# Substitutions in a nanobody against Imm1

The target is the immunity protein Imm1 from Actinomycetes: MSREPVLRATSESGDVILDPSEDALFMMFEDLEAGDSTYLIVESLTDATGQTYAQSARNDDGTYIVEYRDGRPDRHFGADAQDMRTAHSLIAGWACEIPGWREDVTWRPVSF

The starting nanobody, numbered sequentially along its chain, is: QVQLQESGGGLEQPGGSLRLSCATSGVTSGIKTIGWYRQAPGKQRELVATFNEGGITDYADFVEGRFTISRDNAKNTVYLQMNGLRPEDTAVYYCHALKLTRIGGLMYDYWGQGTQVTVSS

In silico complex, binder last:
């Protein structure tokens, strides 16, 4: 029995990465920092609705938009991370279920 | 950007049927999911039915086989066939797209203006 992937990471600069490690996500953030990519998105593949994901983009001032969606459009939260390492910690924490990512910043509800 | 326009709402009797349409226009590349949400007064917007980009459908449990989502790509239109209508189906029905923008790249929600469905009690 093959193990199905549960996460899919996508960025503009690279190919799709299934079940990314913390280190793989860090390399994707390095691409954003260098200006080689404009965004990254990590999607939960166990949620067929497409409504469980986290995403990040680098602002011109070196801060990062970090957002996650918790299963529904009205459960979408965002924070500005001060630097790449903070943004990576939040996304990797969400993706790899590392404790602390929810508490390490103040998340604000976001609607589009 | 993508624009969504719903139609087909109205007043029905319990057990009746309606077909909702969502015409899509504008920039439609990058759509990850498209489908229908509904919102009854005083309640949160809830998923009804959706297509993903691979054509896989998902339905809320309350649909219980009564509604069918379909798509006509030649007309750029997504449909919701609603059968076996019940008074609790009364709500504003919104077309929804989750779309990756071409510039900036983050996923955003796009909503239509909604169409009212009322099922008499």
């Amino acid at each position: 029995m093959s193990r199905e992937p549960v996460l899919r990471a996508t960025s503009e600069s690279g190919d799709v990465i299934l079940d990314p490690s913390e280190d793989a996500l860090f390399m994707m953030f390095e691409d954003l920092e260098a200006g080689d990519s404009t965004y990254l998105i990590v999607e939960s593949l166990t949620d067929a609705t497409g409504q469980t994901y986290a995403q990040s983009a680098r602002n011109d001032d070196g801060t990062y938009i970090v957002e996650y969606r918790d299963g529904r459009p009205d459960r979408h939260f965002g924070a500005d991370a001060q630097d790449m390492r903070t943004a990576h910690s939040l996304i990797a924490g969400w993706a790899c279920e590392i404790p602390g990512w929810r508490e390490d910043v103040t998340w604000r509800p976001v609607s589009f | 950007q993508v624009q969504l326009q719903e139609s087909g709402g109205g007043l029905e009797q319990p057990g009746g049927s309606l077909r909702l349409s969502c015409a899509t226009s504008g920039v439609t590349s990058g759509i990850k999911t498209i489908g229908w949400y509904r919102q009854a007064p005083g309640k949160q917007r809830e998923l009804v039915a959706t297509f993903n980009e691979g054509g896989i459908t998902d339905y809320a449990d309350f649909v219980e086989g009564r509604f069918t989502i379909s798509r006509d790509n030649a007309k750029n239109t997504v449909y919701l066939q609603m059968n076996g209508l019940r008074p609790e189906d009364t709500a504003v029905y919104y077309c929804h797209a989750l779309k990756l923008t071409r510039i900036g790249g983050l996923m955003y929600d796009y909503w239509g203006q909604g169409t009212q469905v009322t099922v008499s009690s």

All structures and binding outcomes described here are computed rather than measured.

1. Seemingly, the Gly105→Asn, Leu106→Arg mutant has far lower predicted affinity than the starting nanobody. In the binder's CDR3 loop, Gly105 only grazes the target, while Leu106 rests against target Gln55, Ser56, Ala57 and Ile65. The mutant cannot be placed reliably, perhaps because a charge disrupts that packing. The starting design remains the current lead.

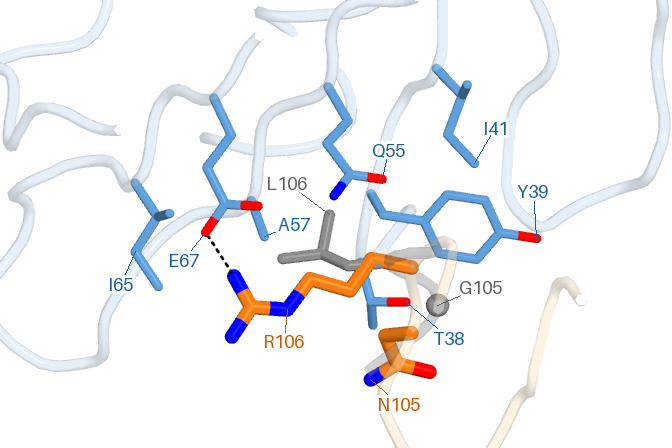
Gly105→Asn and Leu106→Arg near target Tyr39, Gln55 and Ile65, with old side chains gray, new ones orange and target residues blue. Each close-up shows one of several predicted models, with close polar atoms joined by dashes; the text counts only contacts that most of the models share.

2. Here is the call for Leu100→Gln with Tyr108→His: predicted binding is sharply up. In CDR3, Leu100 simply leans on target Tyr39, whereas Gln100 hydrogen-bonds to it and lies against target Ile41. His108 keeps the contact with target Phe112, and binder Met107 adds packing on target Gln55. The hydrogen bond may help, though neither substitution is tested alone. Both enter the current lead.

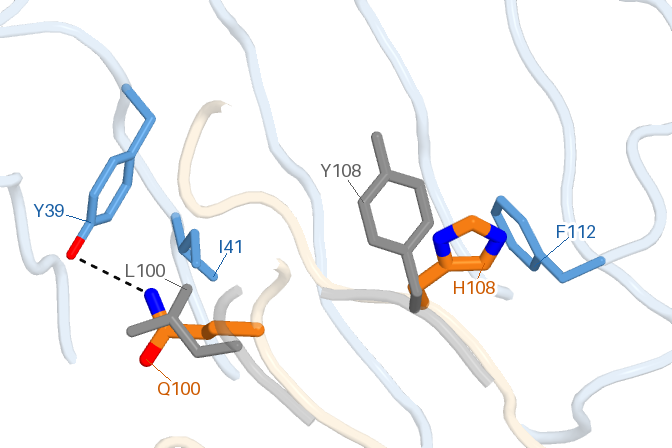
Leu100→Gln and Tyr108→His beside target Tyr39, Ile41 and Phe112.

3. Leu98→His with Asp109→Phe in the binder is expected to lower affinity greatly. In the current lead's CDR3, Leu98 presses on target Tyr53, while Asp109 forms a salt bridge with target Arg69 and touches target Phe112. No dependable complex emerges, and phenylalanine could not supply that charge pair.

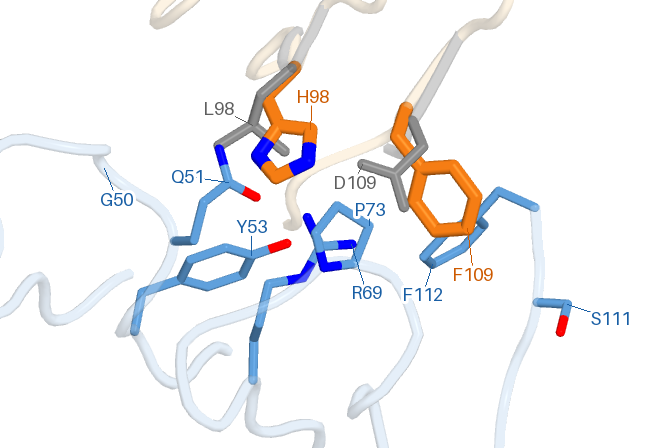
Leu98→His and Asp109→Phe, overlaid on the lead's pose, near target Tyr53, Arg69 and Phe112.

4. Glu53→Asp with Leu98→Phe is likely a large setback for modelled binding. Glu53, in CDR2, normally pairs with target Arg8. Aspartate keeps the charge but has less reach, and phenylalanine may crowd target Tyr53. Both ideas are conjecture, since the mutant's placement is uncertain.

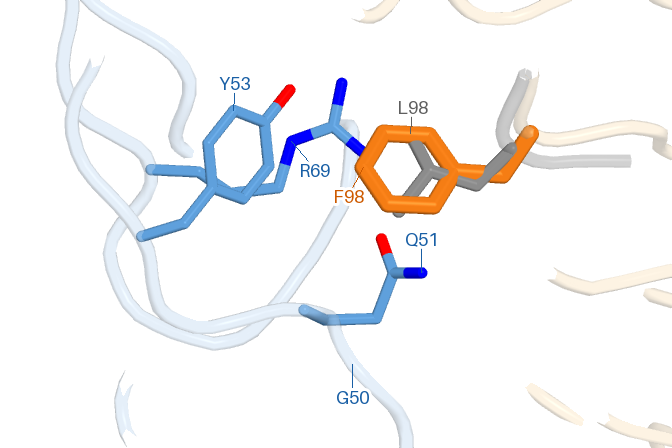
Leu98→Phe beside target Gln51, Tyr53 and Arg69.

5. Predicted affinity for the Leu98→Tyr, Gln100→Val mutant appears far below that of the current lead. Valine cannot reproduce glutamine's hydrogen bond to target Tyr39, and tyrosine brings a bulky ring where leucine meets target Tyr53. Without a trustworthy structure, either could be responsible.

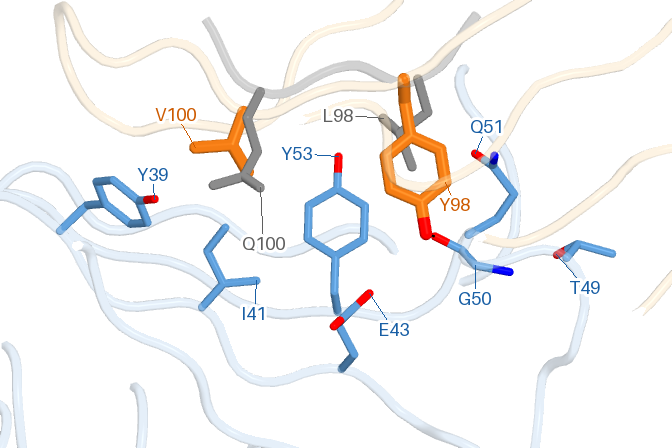
Leu98→Tyr and Gln100→Val near target Tyr39, Ile41 and Tyr53.

6. For Leu98→Glu with Gly104→Arg, the call is that computed binding is far down. Glu98 trades leucine's packing for hydrogen bonds to target Gln51 and Tyr53 and a salt bridge with target Arg69. Position 104 in CDR3, previously skimming target Thr38 and Tyr39, now hydrogen-bonds to target Asn59 and lies on Ile65. However, binder Glu53 loses its bridge to target Arg8. New polar contacts evidently need not repay what they displace.

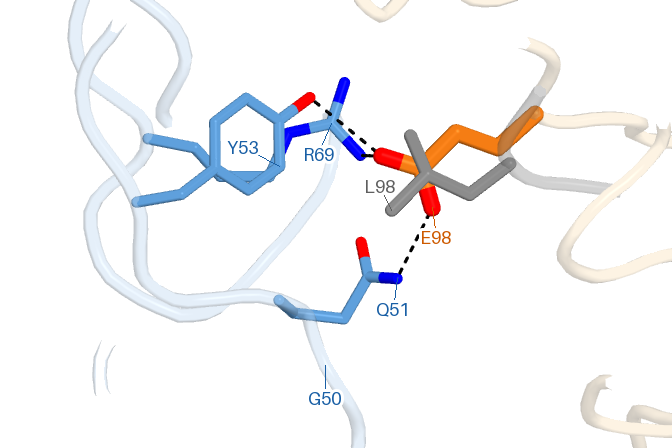
Leu98→Glu among target Gln51, Tyr53 and Arg69.

7. Gly104→Ser with Gly105→Asp is expected to cut affinity severely. Ser104 settles against target Thr38, but Asp105 gives up glycine's faint contacts with target Tyr39 and Ile41. Packing shifts elsewhere too, as target Phe112 leaves binder His108 for binder Arg45 and Trp111. The glycines may permit a loop shape that other residues resist.

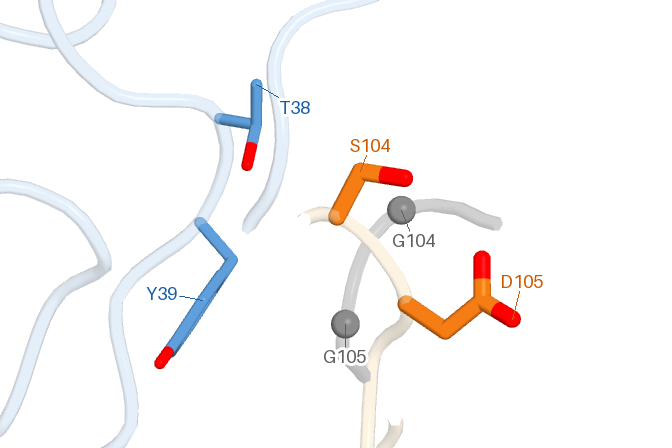
Gly104→Ser and Gly105→Asp beside target Thr38 and Tyr39.

8. Met107→Ile with His108→Leu is likely a major loss in predicted binding. Met107 nestles among target Ile41, Glu43, Tyr53 and Gln55, with a backbone hydrogen bond to Gln55, while His108 meets target Phe112. The mutant has no convincing bound arrangement. Branching close to the backbone at 107, or losing the ring at 108, might be the cause.

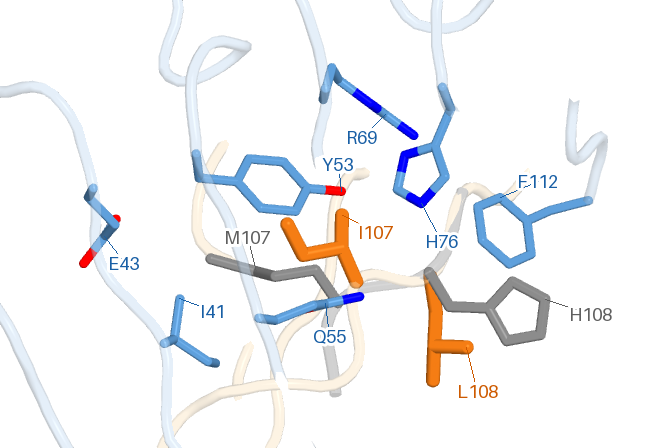
Met107→Ile and His108→Leu, overlaid on the lead's pose, near target Ile41, Tyr53 and Phe112.

9. Seemingly, Thr33→Gln with Asp109→Ile leaves modelled affinity far lower than the current lead's. Thr33, in CDR1, hydrogen-bonds to target Gln51, and the longer glutamine may overshoot that partner. Isoleucine removes the charge facing target Arg69. The resulting contacts cannot be assigned with confidence.

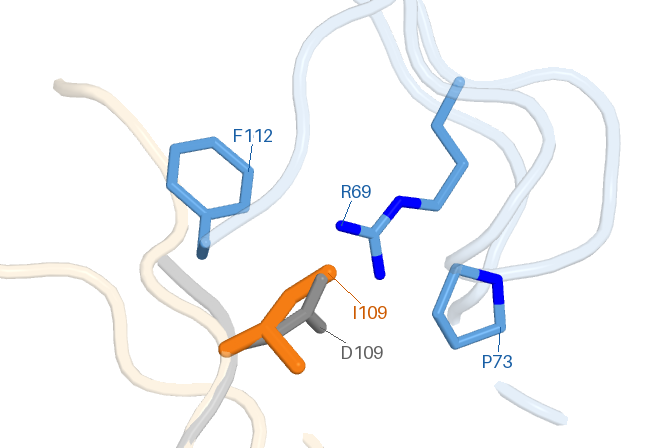
Asp109→Ile, overlaid on the lead's pose, near target Arg69, Pro73 and Phe112.

10. The call for Gly105→Asn with Asp109→Gly is that predicted binding falls steeply. Glycine at 109 has no side chain to pair with target Arg69 or rest on Phe112, and asparagine may constrain the loop at 105. As with the earlier replacements of Asp109, no reliable complex is found, though each comes with a second substitution.

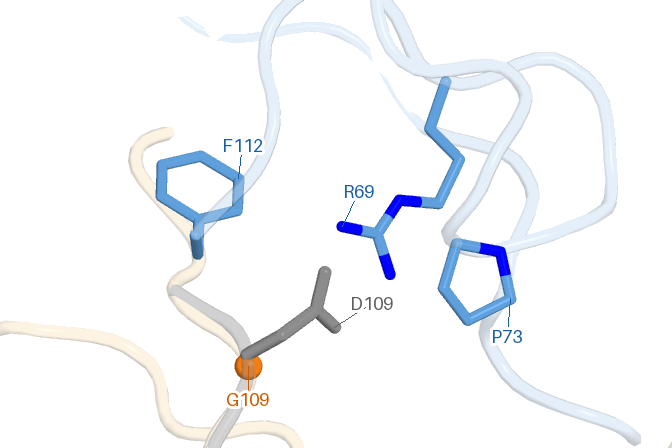
Asp109→Gly, overlaid on the lead's pose, near target Arg69, Pro73 and Phe112.

11. Gly54→Ser with His108→Tyr is expected to lower affinity. Position 54, in CDR2, makes no lasting target contact in either form. The restored tyrosine fails to hold target Phe112, although it does so in the starting design, and binder Met107 loses its packing on target Gln55. Histidine may suit the present loop better, but an indirect effect of Ser54 remains possible.

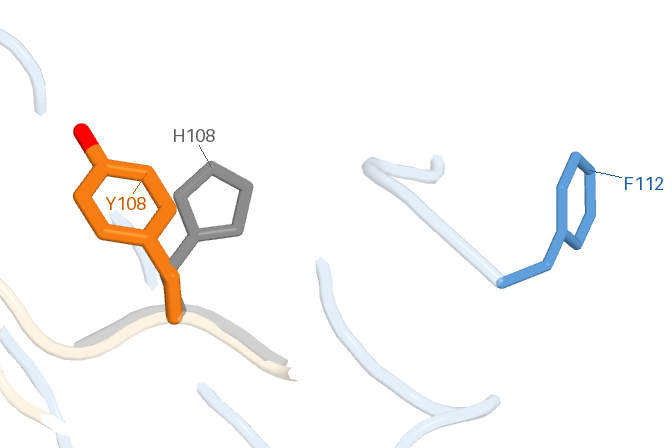
His108→Tyr with target Phe112.

12. Glu53→Ile with Gly105→Arg is likely a large step back in computed affinity. Ile53 merely brushes target Arg8 and Glu43, forfeiting the salt bridge, and Arg105 offers only a glancing contact with target Tyr39. Target Phe112 also slips from binder His108 and Asp109 toward binder Trp111, suggesting a wider disturbance.

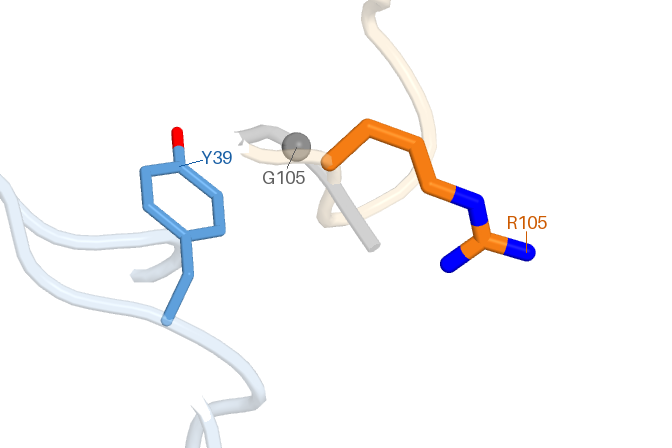
Gly105→Arg beside target Tyr39.

13. The Thr33→Asp mutant's predicted affinity seems much lower than the current lead's. The hydrogen bond to target Gln51 gives way to faint contacts with it and target Thr49. Two salt bridges also vanish, binder Lys32 to target Glu43 and binder Glu53 to target Arg8. This single substitution apparently unsettles both CDR1 and CDR2.

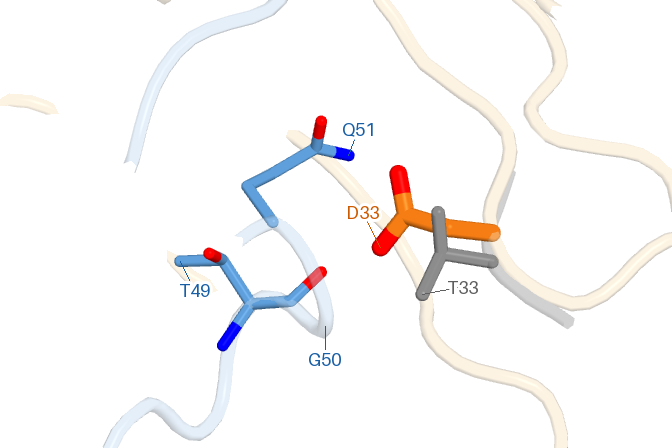
Thr33→Asp near target Thr49, Gly50 and Gln51.

14. Here is the call for Asn52→Asp with Gly105→Trp: modelled binding is down heavily. Asn52, in CDR2, scarcely reaches target Ala48, and Gly105 is similarly peripheral, so their contacts do not explain why the mutant cannot be positioned securely. Added charge or a strained loop could contribute.

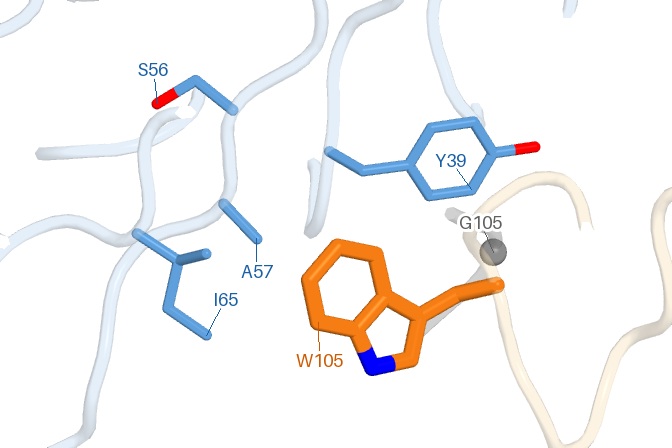
Gly105→Trp near target Tyr39, Ala57 and Ile65.

15. Leu98→Gln in the binder is expected to reduce affinity. Gln98 hydrogen-bonds to the backbone of target Gly50 but abandons the packing on target Tyr53. Binder Lys32 loses its bridge to target Glu43, and binder Met107 comes off target Ile41. Together with the earlier mutants at 98, this suggests a preference for a medium-sized aliphatic side chain.

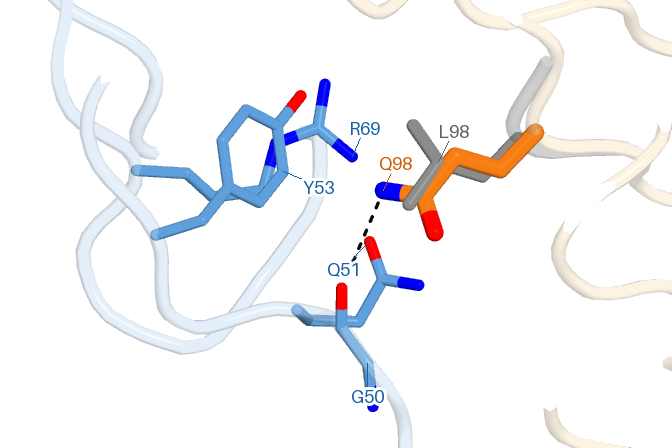
Leu98→Gln beside target Gly50, Gln51 and Tyr53.

16. Glu53→Gln with Leu106→Arg is likely a severe setback for predicted binding. Glutamine neutralizes the partner of target Arg8, while arginine puts a long, charged side chain where leucine fits against target Gln55 and Ala57. Either change could explain why no well-defined complex appears.

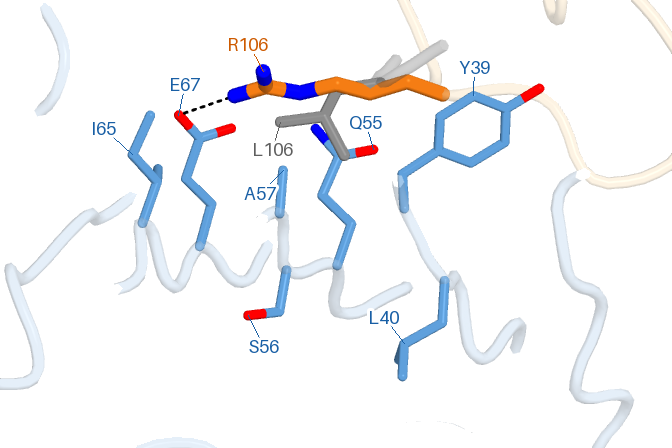
Leu106→Arg near target Gln55, Ala57 and Ile65.

17. Seemingly, the Asp58→Asn mutant has higher predicted affinity than the current lead. Asp58, in CDR2, sits against target Thr49, whereas Asn58 only skims target Ala48 and Thr49. No new interaction explains the gain, but a neutral amide may be easier than a carboxylate to shield from water beside these uncharged residues. This mutant becomes the current lead.

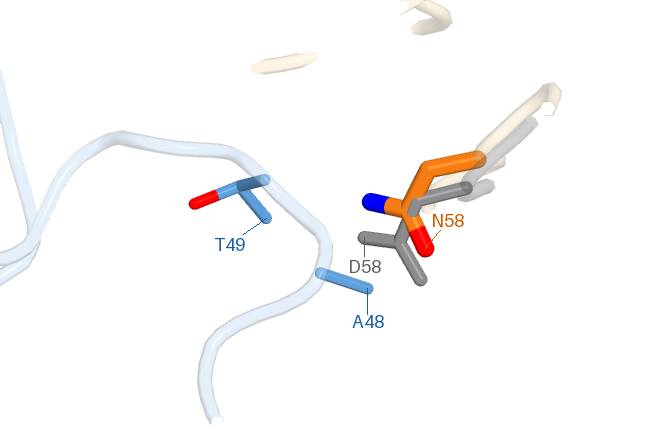
Asp58→Asn beside target Ala48 and Thr49.

18. For Asn58→Ser with Met107→Leu, the call is that computed binding is up. Ser58 stays neutral and lightly engaged. Leu107 retains the packing on target Ile41 and Tyr53 and the backbone hydrogen bond to target Gln55, dropping the contact with target Glu43. Binder Thr50 now meets target Thr49. A smaller residue at 58 or a less flexible one at 107 may help, and both pass into the current lead.

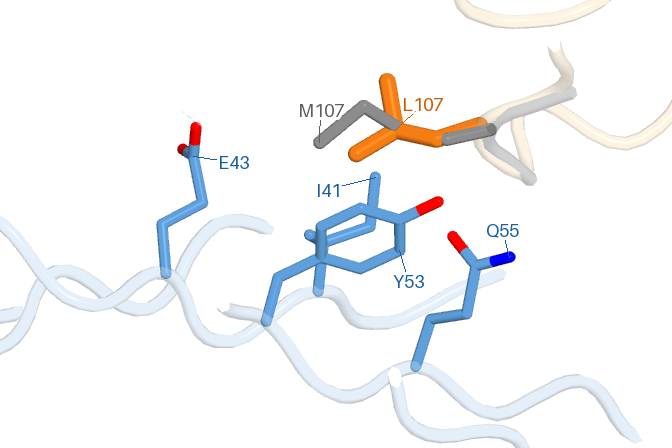
Met107→Leu among target Ile41, Glu43, Tyr53 and Gln55.

19. Glu53→Trp with Leu107→Met is expected to weaken affinity. Tryptophan removes a like-charge encounter with target Glu43 but sacrifices the bridge to target Arg8, and hardly touches either residue. Met107 keeps leucine's contacts and adds packing on target Gln55. The lost bridge is a plausible cause, though methionine's return may also count. Neither substitution is kept.

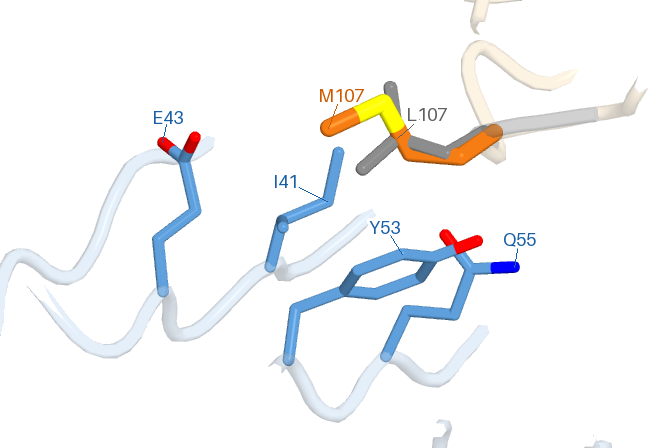
Leu107→Met among target Ile41, Glu43, Tyr53 and Gln55.

The best design overall carries Asp58→Ser, Leu100→Gln, Met107→Leu and Tyr108→His, and is predicted to bind far better than the starting nanobody: QVQLQESGGGLEQPGGSLRLSCATSGVTSGIKTIGWYRQAPGKQRELVATFNEGGITSYADFVEGRFTISRDNAKNTVYLQMNGLRPEDTAVYYCHALKQTRIGGLLHDYWGQGTQVTVSS

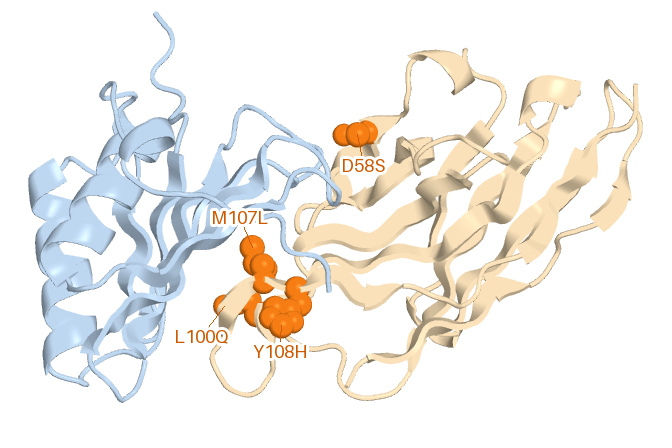
The final complex, with the target pale blue, the binder pale orange and the substituted side chains as orange spheres.

Against Imm1, the predictions favor a CDR3 that lays aliphatic side chains on the target's strands: Leu98 on target Tyr53, Leu106 on target Gln55 and Ala57, and Leu107 on target Ile41 and Tyr53. Around these, they favor Gln100 as a hydrogen-bonding partner for target Tyr39 and His108 against target Phe112, although those two arrive as a pair. Binder framework residues Tyr37 and Trp111 on target Pro73, and Leu47 on target Thr49, extend the interface but are never varied.

The predictions also favor keeping three charge pairs: binder Glu53 with target Arg8, binder Asp109 with target Arg69, and binder Lys32 with target Glu43. Near the target loop from Ala48 to Gln51, they prefer small, neutral polar residues, with threonine at binder position 33 and serine or asparagine at 58.

The clearest things to avoid, each tested alone, are aspartate at binder positions 33 and 58 and glutamine at 98. Paired substitutions argue less directly against aromatic or charged residues at 98, arginine at 106, isoleucine at 107, and any of the tested replacements for Glu53, Asp109, Gly104 or Gly105. Those glycines make little contact with the target, yet the predictions consistently favor leaving them in place.